The site on this YtkA-like domain-containing protein posed a mixed chemical problem. A strand offered backbone hydrogen bonds beside a patch of aromatic and aliphatic side chains, while acidic residues and a few lysines lay around them. The binder, an antibody Fv, had to cover the oily surface while accommodating the charges. All structures and binding changes described here came from computational modelling, not from measurement.

Target sequence: MDATLLLSDFAEAVNGKLYVMGGGWNVLFAGGQPVNTSLAILVVVPWDQTNQKHALTIELLTDDGEPVDVGGQQVAVSGDFEVGRPPGVKPGTSMNTPFVWNFNGLVLEPGGYEWKLAIDGEPVTSRAFQVLAAPGAANA

Starting Fv: VH: EVQLVESGGGLVQPGGSLRLSCAASGFTISDYEMHWVRQAPGKGLEWVAYISSDGSSTDYADSVKGRFTISADTSKNTAYLQMNSLRAEDTAVYYCSRKPPFQLVGEYEDYWGQGTLVTVSS VL: DIQMTQSPSSLSASVGDRVTITCRASQALGILLAWYQQKPGKAPKLLIYAVRNLESGVPSRFSGSGSGTDFTLTISSLQPEDFATYYCQSDLGYLTFGQGTKVEIK

Here is the predicted structure of the unmutated complex.
């Protein structure tokens, strides 16, 4: 099962479509300040895996592979999804399903990070990014 | 307050039928998956069945496929387990539980009913 | 199709002991693993979800760890209220439980 993961300023999934604004960044100049990020995700479900329940997980990791905690809570999501077979779709056609996760007010230390997406316990894709000090920030 | 209350358990002969109910309050069952889990006397927990939040998808443990049917009635905010062709090995306490489709870590929920006893004996 | 195997099936321990229970899954789970505690006549109670995260109100003497197919529940200093049966549970597909580990007073 394939997926695309895109970092963006804003995203929304409506009627099976992604709407993404400010997508494609991988550097964030806001270390130590609250930021809002959106994960825009498109999962491509093979025909033989449609009409089945699947598990989806998303974790924020450091570049050392360690879970990221914010406010004492791990930054992660888990859930289930299923994609049907609409009438008239040719058998064998992969079916797409979008997801959006908004993380508002994250405060991240400068450093390397990675969003990791897994489906049914198997890693599918990831997206690395860097957080740098905010412009004009002084060393304390 | 979120509550789940199972009912409909009792004594039944092999080959008989029972319908279990899981009455939900404090939430709308159409927002959650509903699950049945059973525990035979002195044994571990065994998942039995689930129904998706929109009612379109169900699945069953192999030990009960073809004999048990899970359903939901949103107007009564109640999930059901119809149990047919009951066998001695179906004797257990039956619990219902809800599961949100998605959850943030740190917002995870754990709600189970108190269980209802089903005894299948001659 | 996921099989969950706990070890040991039972153990005897004294108050204050460190207790370790292991769980092996037939396939990789990612973070889709939880631990439950059950006392006689009660419904199961969630202790740990997503491998290492304590449920609200669970004492800090409980901890979870592991990755891939191998997971561990640890009680750092056993208390009288901790004598119970413990289950690991996979959230992959449908809810698959381990066979349980009974922790008894020595």
């Amino acid at each position: 099962m394939d997926a695309t993961l895109l970092l963006s300023d804003f995203a929304e999934a409506v009627n099976g479509k992604l709407y993404v604004m400010g997508g494609g960044w991988n550097v964030l100049f806001a270390g130590g300040q609250p930021v809002n990020t959106s994960l825009a995700i498109l999962v491509v479900v093979p025909w033989d895996q449609t009409n089945q329940k699947h598990a989806l997980t998303i974790e924020l990791l450091t570049d050392d592979g360690e879970p990221v905690d914010v406010g004492g809570q791990q930054v992660a999501v888990s859930g289930d999804f299923e994609v049907g077979r609409p009438p008239g779709v040719k058998p064998g056609t992969s079916m797409n399903t979008p997801f959006v996760w908004n993380f508002n007010g994250l405060v991240l230390e400068p450093g390397g990070y990675e969003w990791k997406l897994a489906i049914d316990g198997e890693p599918v894709t990831s997206r690395a990014f860097q957080v740098l000090a905010a412009p004009g920030a002084a060393n304390a | 307050e979120v509550q789940l209350v199972e009912s409909g358990g009792g004594l039944v002969q092999p080959g008989g039928s029972l319908r279990l109910s899981c009455a939900a309050s404090g939430f709308t069952i159409s927002d959650y998956e509903m699950h049945w889990v059973r525990q035979a006397p002195g044994k571990g927990l065994e998942w039995v069945a689930y129904i998706s939040s929109d009612g379109s998808s169900t699945d069953y443990a192999d030990s009960v496929k073809g004999r048990f049917t899970i359903s939901a009635d949103t107007s009564k905010n109640t999930a059901y387990l119809q149990m047919n062709s009951l066998r001695a090995e179906d004797t257990a306490v039956y619990y219902c539980s809800r599961k949100p489709p998605f959850q943030l870590v740190g917002e995870y929920e754990d709600y189970w009913g108190q269980g209802t006893l089903v005894t299948v004996s001659s | 199709d996921i099989q969950m195997t706990q070890s040991p099936s039972s153990l005897s321990a004294s108050v204050g002991d460190r207790v370790t229970i292991t769980c092996r899954a037939s396939q990789a789970l990612g973070i889709l693993l939880a631990w439950y505690q059950q006392k006689p006549g009660k419904a199961p109670k969630l202790l740990i979800y997503a491998v290492r995260n304590l449920e609200s109100g669970v004492p800090s003497r409980f901890s979870g760890s592991g990755s891939g197919t191998d997971f561990t529940l640890t009680i750092s200093s056993l208390q009288p209220e901790d004598f119970a049966t413990y289950y690991c549970q996979s959230d992959l597909g449908y809810l698959t439980f381990g066979q349980g580990t009974k922790v008894e007073i020595k």

Binder residues carry H: for the heavy chain or L: for the light chain, and target residues have no prefix. Numbering is sequential along each chain and follows no antibody scheme.

At the start, CDR-H3 paired its backbone with A76, S78 and D80. The light chain lay against T57, E59, Q74 and D120. This Fv was the first working design.

## Candidate 1: L:N53->Q and L:L92->Q

L:N53 in CDR-L2 hydrogen-bonded to Q74, and L:L92 in CDR-L3 rested against D120. The double glutamine variant's predicted affinity for the target decreased. L:Q53 bonded to the backbone of Q74 and L:Q92 still met D120, but H:L104 lost its contact with V77. The cost could not be assigned to either swap, and both were dropped.

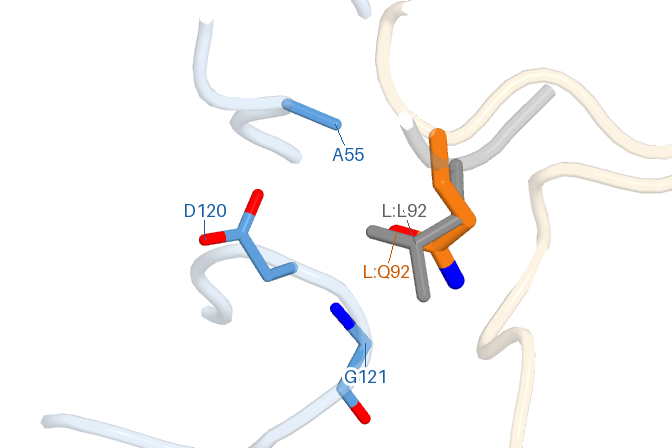
L:L92->Q is shown with the old side chain in gray, the new one in orange, and target residues A55, D120 and G121 in blue. Here and below, any dashes link polar atoms that lie close in one sampled model; the text goes by what most predictions agree on, which may be fewer bonds.

## Candidate 2: L:L29->F

L:L29 in CDR-L1 only grazed G121. Under L:L29->F, modelled binding was far worse. The phenylalanine also just grazed G121, and L:L32 gained contact with S78, so the contacts did not explain the loss. The larger ring may have disturbed the loop's own packing.

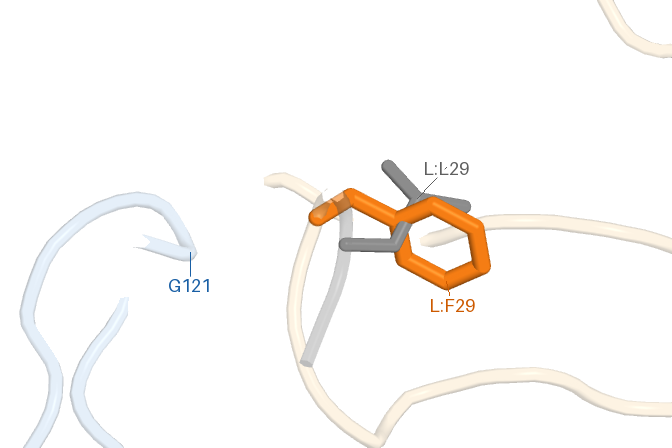
L:L29->F is shown beside target G121.

## Candidate 3: H:F102->L and L:G93->R

H:F102 in CDR-H3 lay against G79, D80, F99 and W101, while the backbone of L:G93 in CDR-L3 hydrogen-bonded to K53. Together the swaps seemed to enhance predicted affinity, and both entered the working design.

H:L102 gave up D80 but kept the other contacts and reached L56, V77 and S78. L:R93 retained the bond to K53. Nearby, H:L104 traded V77 for W101, and the H:V105 backbone gained a bond to Q73. Leucine may have fitted the hydrophobic patch better than a flat ring, and arginine may have suited the acidic surroundings, but their effects were not separated.

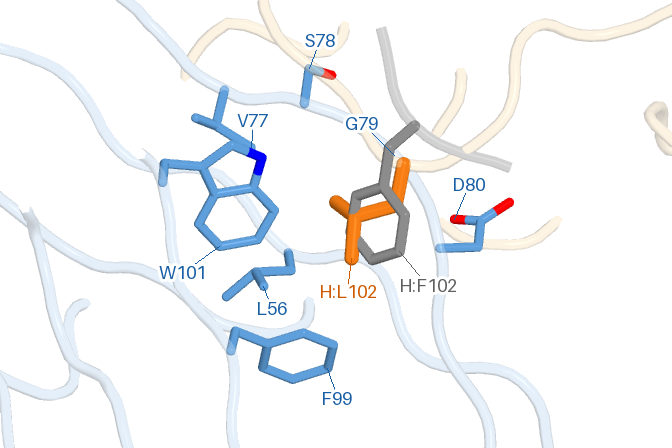
H:F102->L is shown among target L56, V77, S78, G79, D80, F99 and W101.

## Candidate 4: L:D91->K

L:D91 in CDR-L3 held its negative charge close to that of D80. With lysine there, the complex was predicted to form more readily, and the swap was kept. L:K91 only brushed D80, while H:L102 settled against that residue. Since no salt bridge appeared, relief of charge repulsion was the likeliest reason.

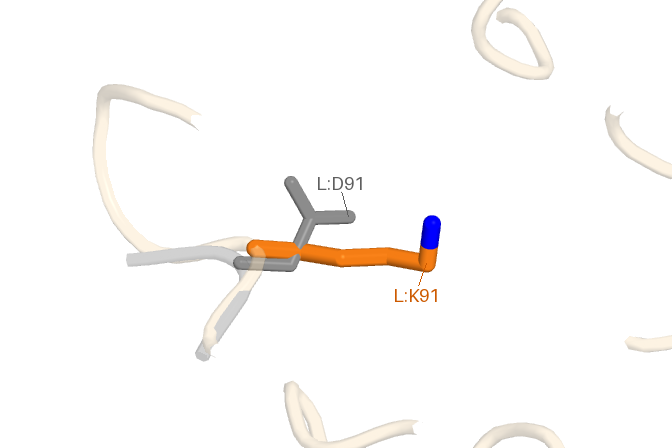
L:D91->K is shown with no target residue near enough to be drawn.

## Candidate 5: H:L102->I

H:L102 now touched L56, S78, G79, D80, F99 and W101. The computed verdict on H:L102->I was a setback. Isoleucine picked up F81 but lost L56 and S78, and the bond from H:V105 to Q73 disappeared. The two side chains are isomers, so shape probably mattered: branching next to the backbone may have kept isoleucine from reaching L56.

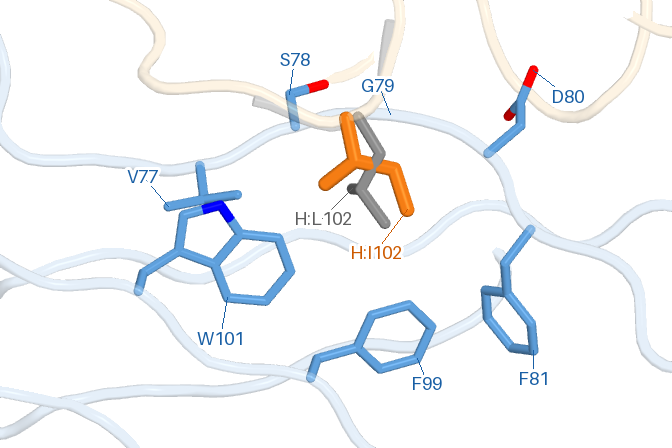
H:L102->I is shown with the target stretch from V77 to F81, plus F99 and W101.

## Candidate 6: L:N53->I

The amide of L:N53 formed a hydrogen bond with Q74. The isoleucine variant's predicted affinity decreased sharply. L:I53 hardly reached Q74, the framework residue L:Y49 lost a hydrogen bond to Q73, and H:L102 left D80. A nonpolar side chain probably could not sustain this polar corner of the interface.

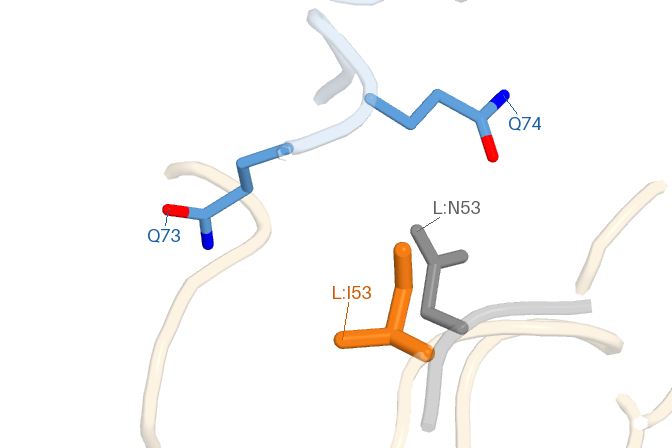
L:N53->I is shown near target Q73 and Q74.

## Candidate 7: H:L102->F and H:L104->V

In CDR-H3, H:L102 covered the patch around L56, F99 and W101, and H:L104 leaned on W101 and F103. Under the paired swaps, computed binding was worse. H:F102 kept most of leucine's contacts, though not S78, whereas H:V104 left the aromatic rings and only skimmed A76 and V77. Valine's shorter reach was a plausible cause, although the phenylalanine could have contributed.

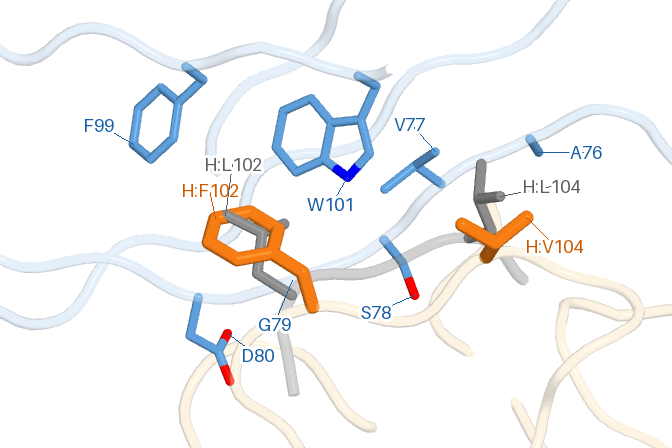
H:L102->F and H:L104->V are shown with target A76 through D80, F99 and W101.

## Candidate 8: L:I31->V and L:L92->Y

L:I31 in CDR-L1 sat against T57 and E59, and L:L92 against D120. In the model, these swaps seemed to diminish affinity greatly. Yet L:V31 kept the same partners, and L:Y92 added contact with A55 and a bond to the D120 backbone. Losses elsewhere, including H:E33 packing with K53 and the H:V105 bond to Q73, suggested that the Fv had shifted. New local contacts were no guarantee of a better interface.

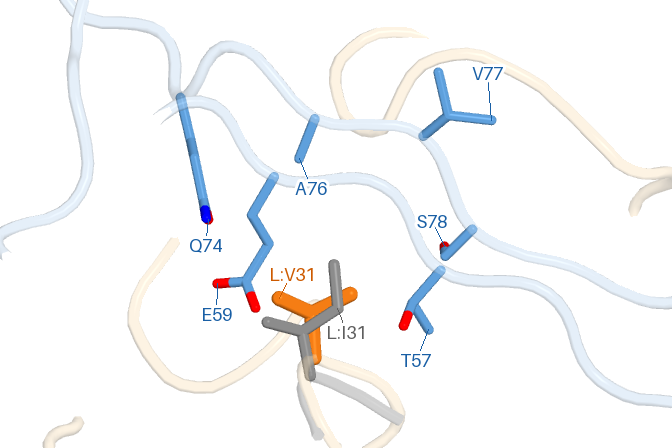
L:I31->V is shown with target residues including T57, E59 and S78.

## Candidate 9: H:Q103->E

H:Q103 in CDR-H3 paired its backbone with that of S78 and hydrogen-bonded to W101. With glutamate, the complex was expected to form about as readily, and the working design stayed unchanged. H:E103 preserved both interactions, probably because it has nearly the same shape and backbone pairing depends little on side-chain charge.

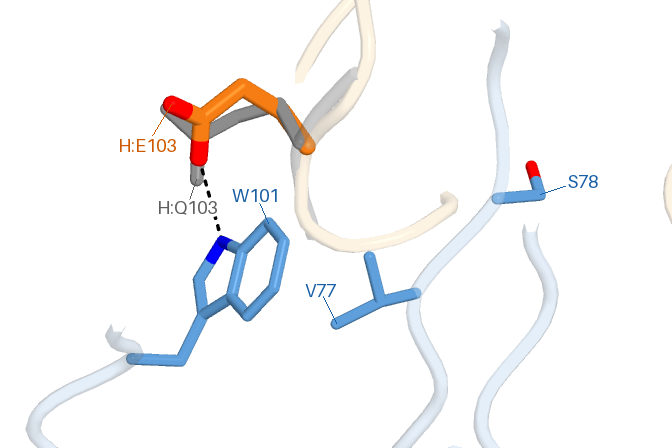
H:Q103->E is shown beside target V77, S78 and W101.

## Candidate 10: H:L102->K

H:L102 lay between the target strand and L56, F99 and W101. The prediction for H:L102->K amounted to a setback. Lysine bonded to the V100 backbone but kept only W101 of the old packing partners, and H:L104 slipped from W101 to V77. The new bond probably could not repay the lost packing and the cost of bringing a charge onto an oily surface.

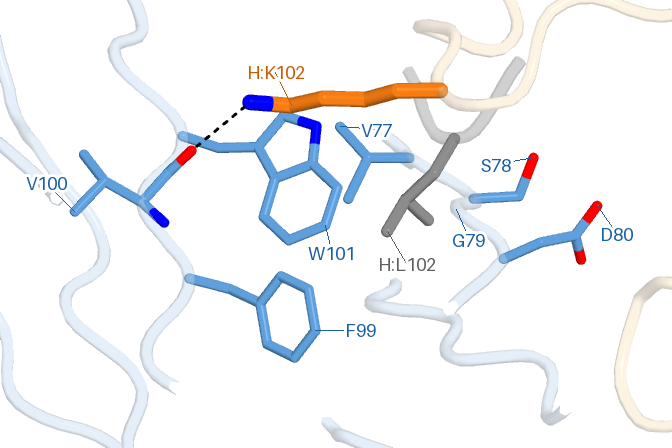
H:L102->K is shown with target V77 through D80 and F99 through W101.

## Candidate 11: H:L102->F, H:L104->I and H:Y108->N

The two leucines together spanned L56, F99, W101 and F103, while H:Y108, also in CDR-H3, made no lasting target contact. The triple variant's modelled affinity decreased. H:F102 lost L56 and S78, H:I104 only brushed A76 and V77, and H:N108 stayed out of contact. Like valine earlier, isoleucine at H:104 missed the aromatic rings. This hinted that branching near the backbone suited the position poorly, though neither swap was tested alone.

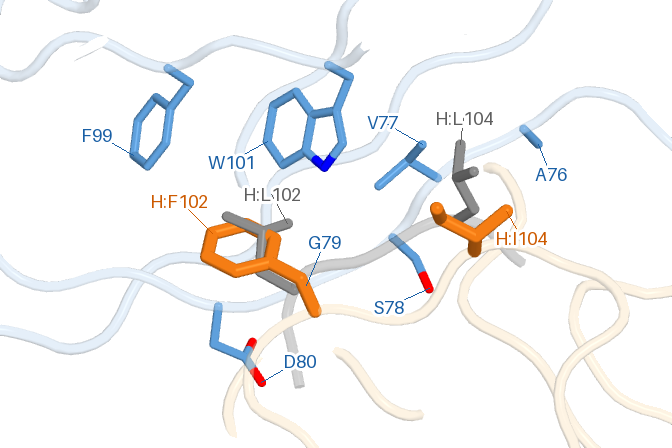
H:L102->F and H:L104->I are shown against target A76 through D80, F99 and W101.

## Candidate 12: H:L102->R

H:L102 contacted the strand from S78 to D80 as well as L56, F99 and W101. Under H:L102->R, predicted binding was far worse. Arginine held on to W101 alone, and H:L104 again moved from W101 to V77. As with lysine, a charged group seemed ill suited to the patch, and here no bond to V100 offset the cost.

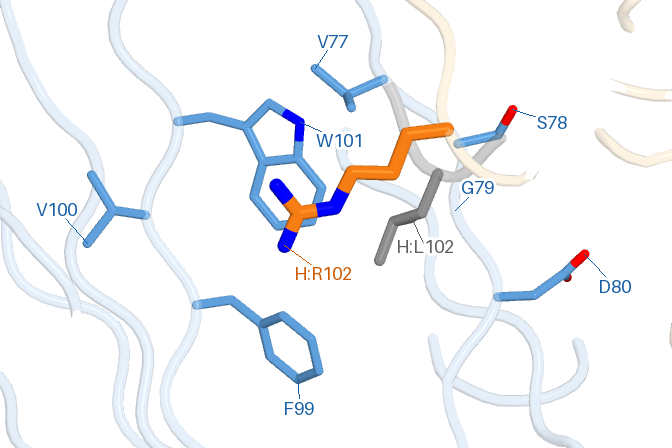
H:L102->R is shown near target V77 through D80, F99, V100 and W101.

## Candidate 13: H:L102->M, H:V105->T and L:R93->K

H:L102 occupied the hydrophobic patch. H:V105 in CDR-H3 touched A76 and V77 and bonded through its backbone to Q73 and A76, while the L:R93 backbone bonded to K53. The combination seemed to diminish computed affinity severely.

H:M102 kept L56 but lost S78 and D80. H:T105 added a bond to the A76 backbone but lost V77 and Q73, and L:K93 gained packing with K53 and a salt bridge to D120. H:L104 also left W101, and L:Y49 lost Q73. These losses may have outweighed the new polar contacts, but no single swap could be blamed.

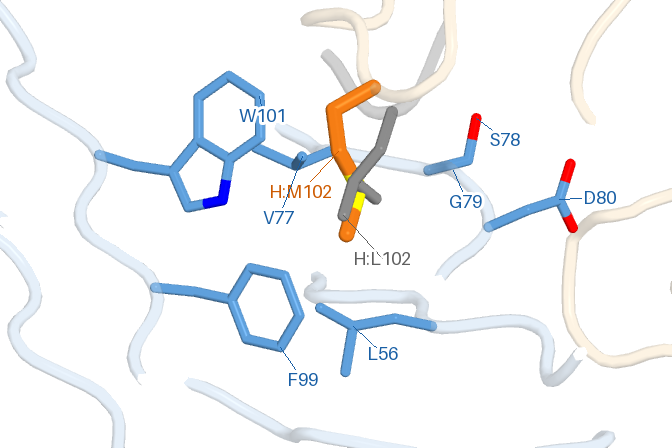
H:L102->M is shown among target L56, V77 through D80, F99 and W101.

## Candidate 14: H:S56->G, H:Q103->M and L:G30->R

Neither H:S56 in CDR-H2 nor L:G30 in CDR-L1 touched the target consistently, while H:Q103 bonded to S78 and W101. With all three swaps, the complex was predicted to form more readily, and they were carried forward.

L:R30 lay across T57, A118 and G121 and formed a salt bridge with E59, despite approaching the positive K116. H:M103 kept the backbone pairing with S78 but lost the bond to W101, H:G56 remained out of contact, and H:L102 exchanged D80 for V77. The arginine offered the most visible explanation, although its share was not isolated.

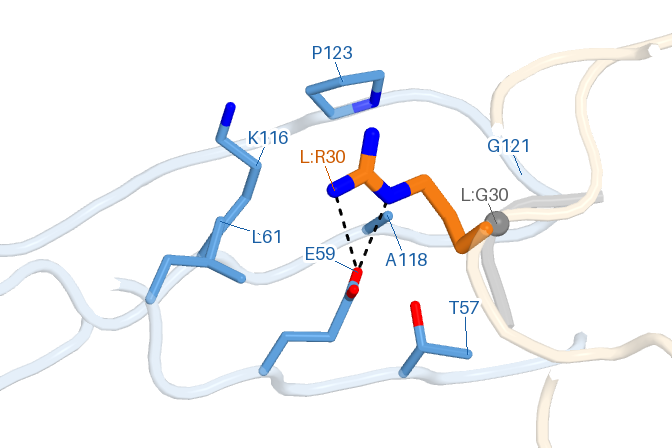
L:G30->R is shown with target T57, E59, L61, K116, A118, G121 and P123.

## The resulting design and what the target favored

Candidate 14 was the best design overall, with far better predicted binding than the start. It carried H:S56->G, H:F102->L, H:Q103->M, L:G30->R, L:D91->K and L:G93->R, and its interface was modelled with confidence.

Final Fv: VH: EVQLVESGGGLVQPGGSLRLSCAASGFTISDYEMHWVRQAPGKGLEWVAYISSDGGSTDYADSVKGRFTISADTSKNTAYLQMNSLRAEDTAVYYCSRKPPLMLVGEYEDYWGQGTLVTVSS VL: DIQMTQSPSSLSASVGDRVTITCRASQALRILLAWYQQKPGKAPKLLIYAVRNLESGVPSRFSGSGSGTDFTLTISSLQPEDFATYYCQSKLRYLTFGQGTKVEIK

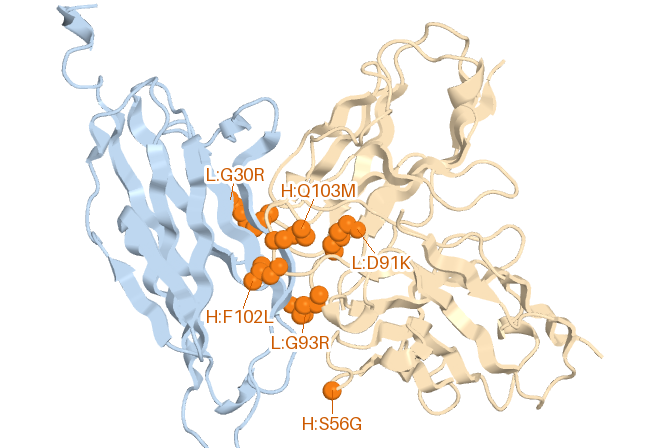
The whole final complex is shown with the target in pale blue, the binder in pale orange, and side chains that differ from the start as orange spheres.

The predictions favored a CDR-H3 that paired its backbone with S78 and A76 through H:103 and H:105, with leucines at H:102 and H:104 covering L56, F99, W101 and F103. The side chain at H:103 was more forgiving, accommodating glutamine, glutamate or methionine.

Around that core, they favored a hydrogen-bonding asparagine at L:53 facing Q74, and lysine over aspartate at L:91 near D80. The best design also placed arginines at L:30 and L:93 against E59 and D120, and retained the salt bridges from H:E33 to K53 and from H:K99 to D80.

The clearest things to avoid were a positive charge or isoleucine at H:102, phenylalanine at L:29, and isoleucine at L:53. Combined swaps gave weaker warnings against valine or isoleucine at H:104 and against replacing L:L92. Overall, the predictions favored well-fitted aliphatic side chains at the centre, with hydrogen bonds and complementary charges at the rim.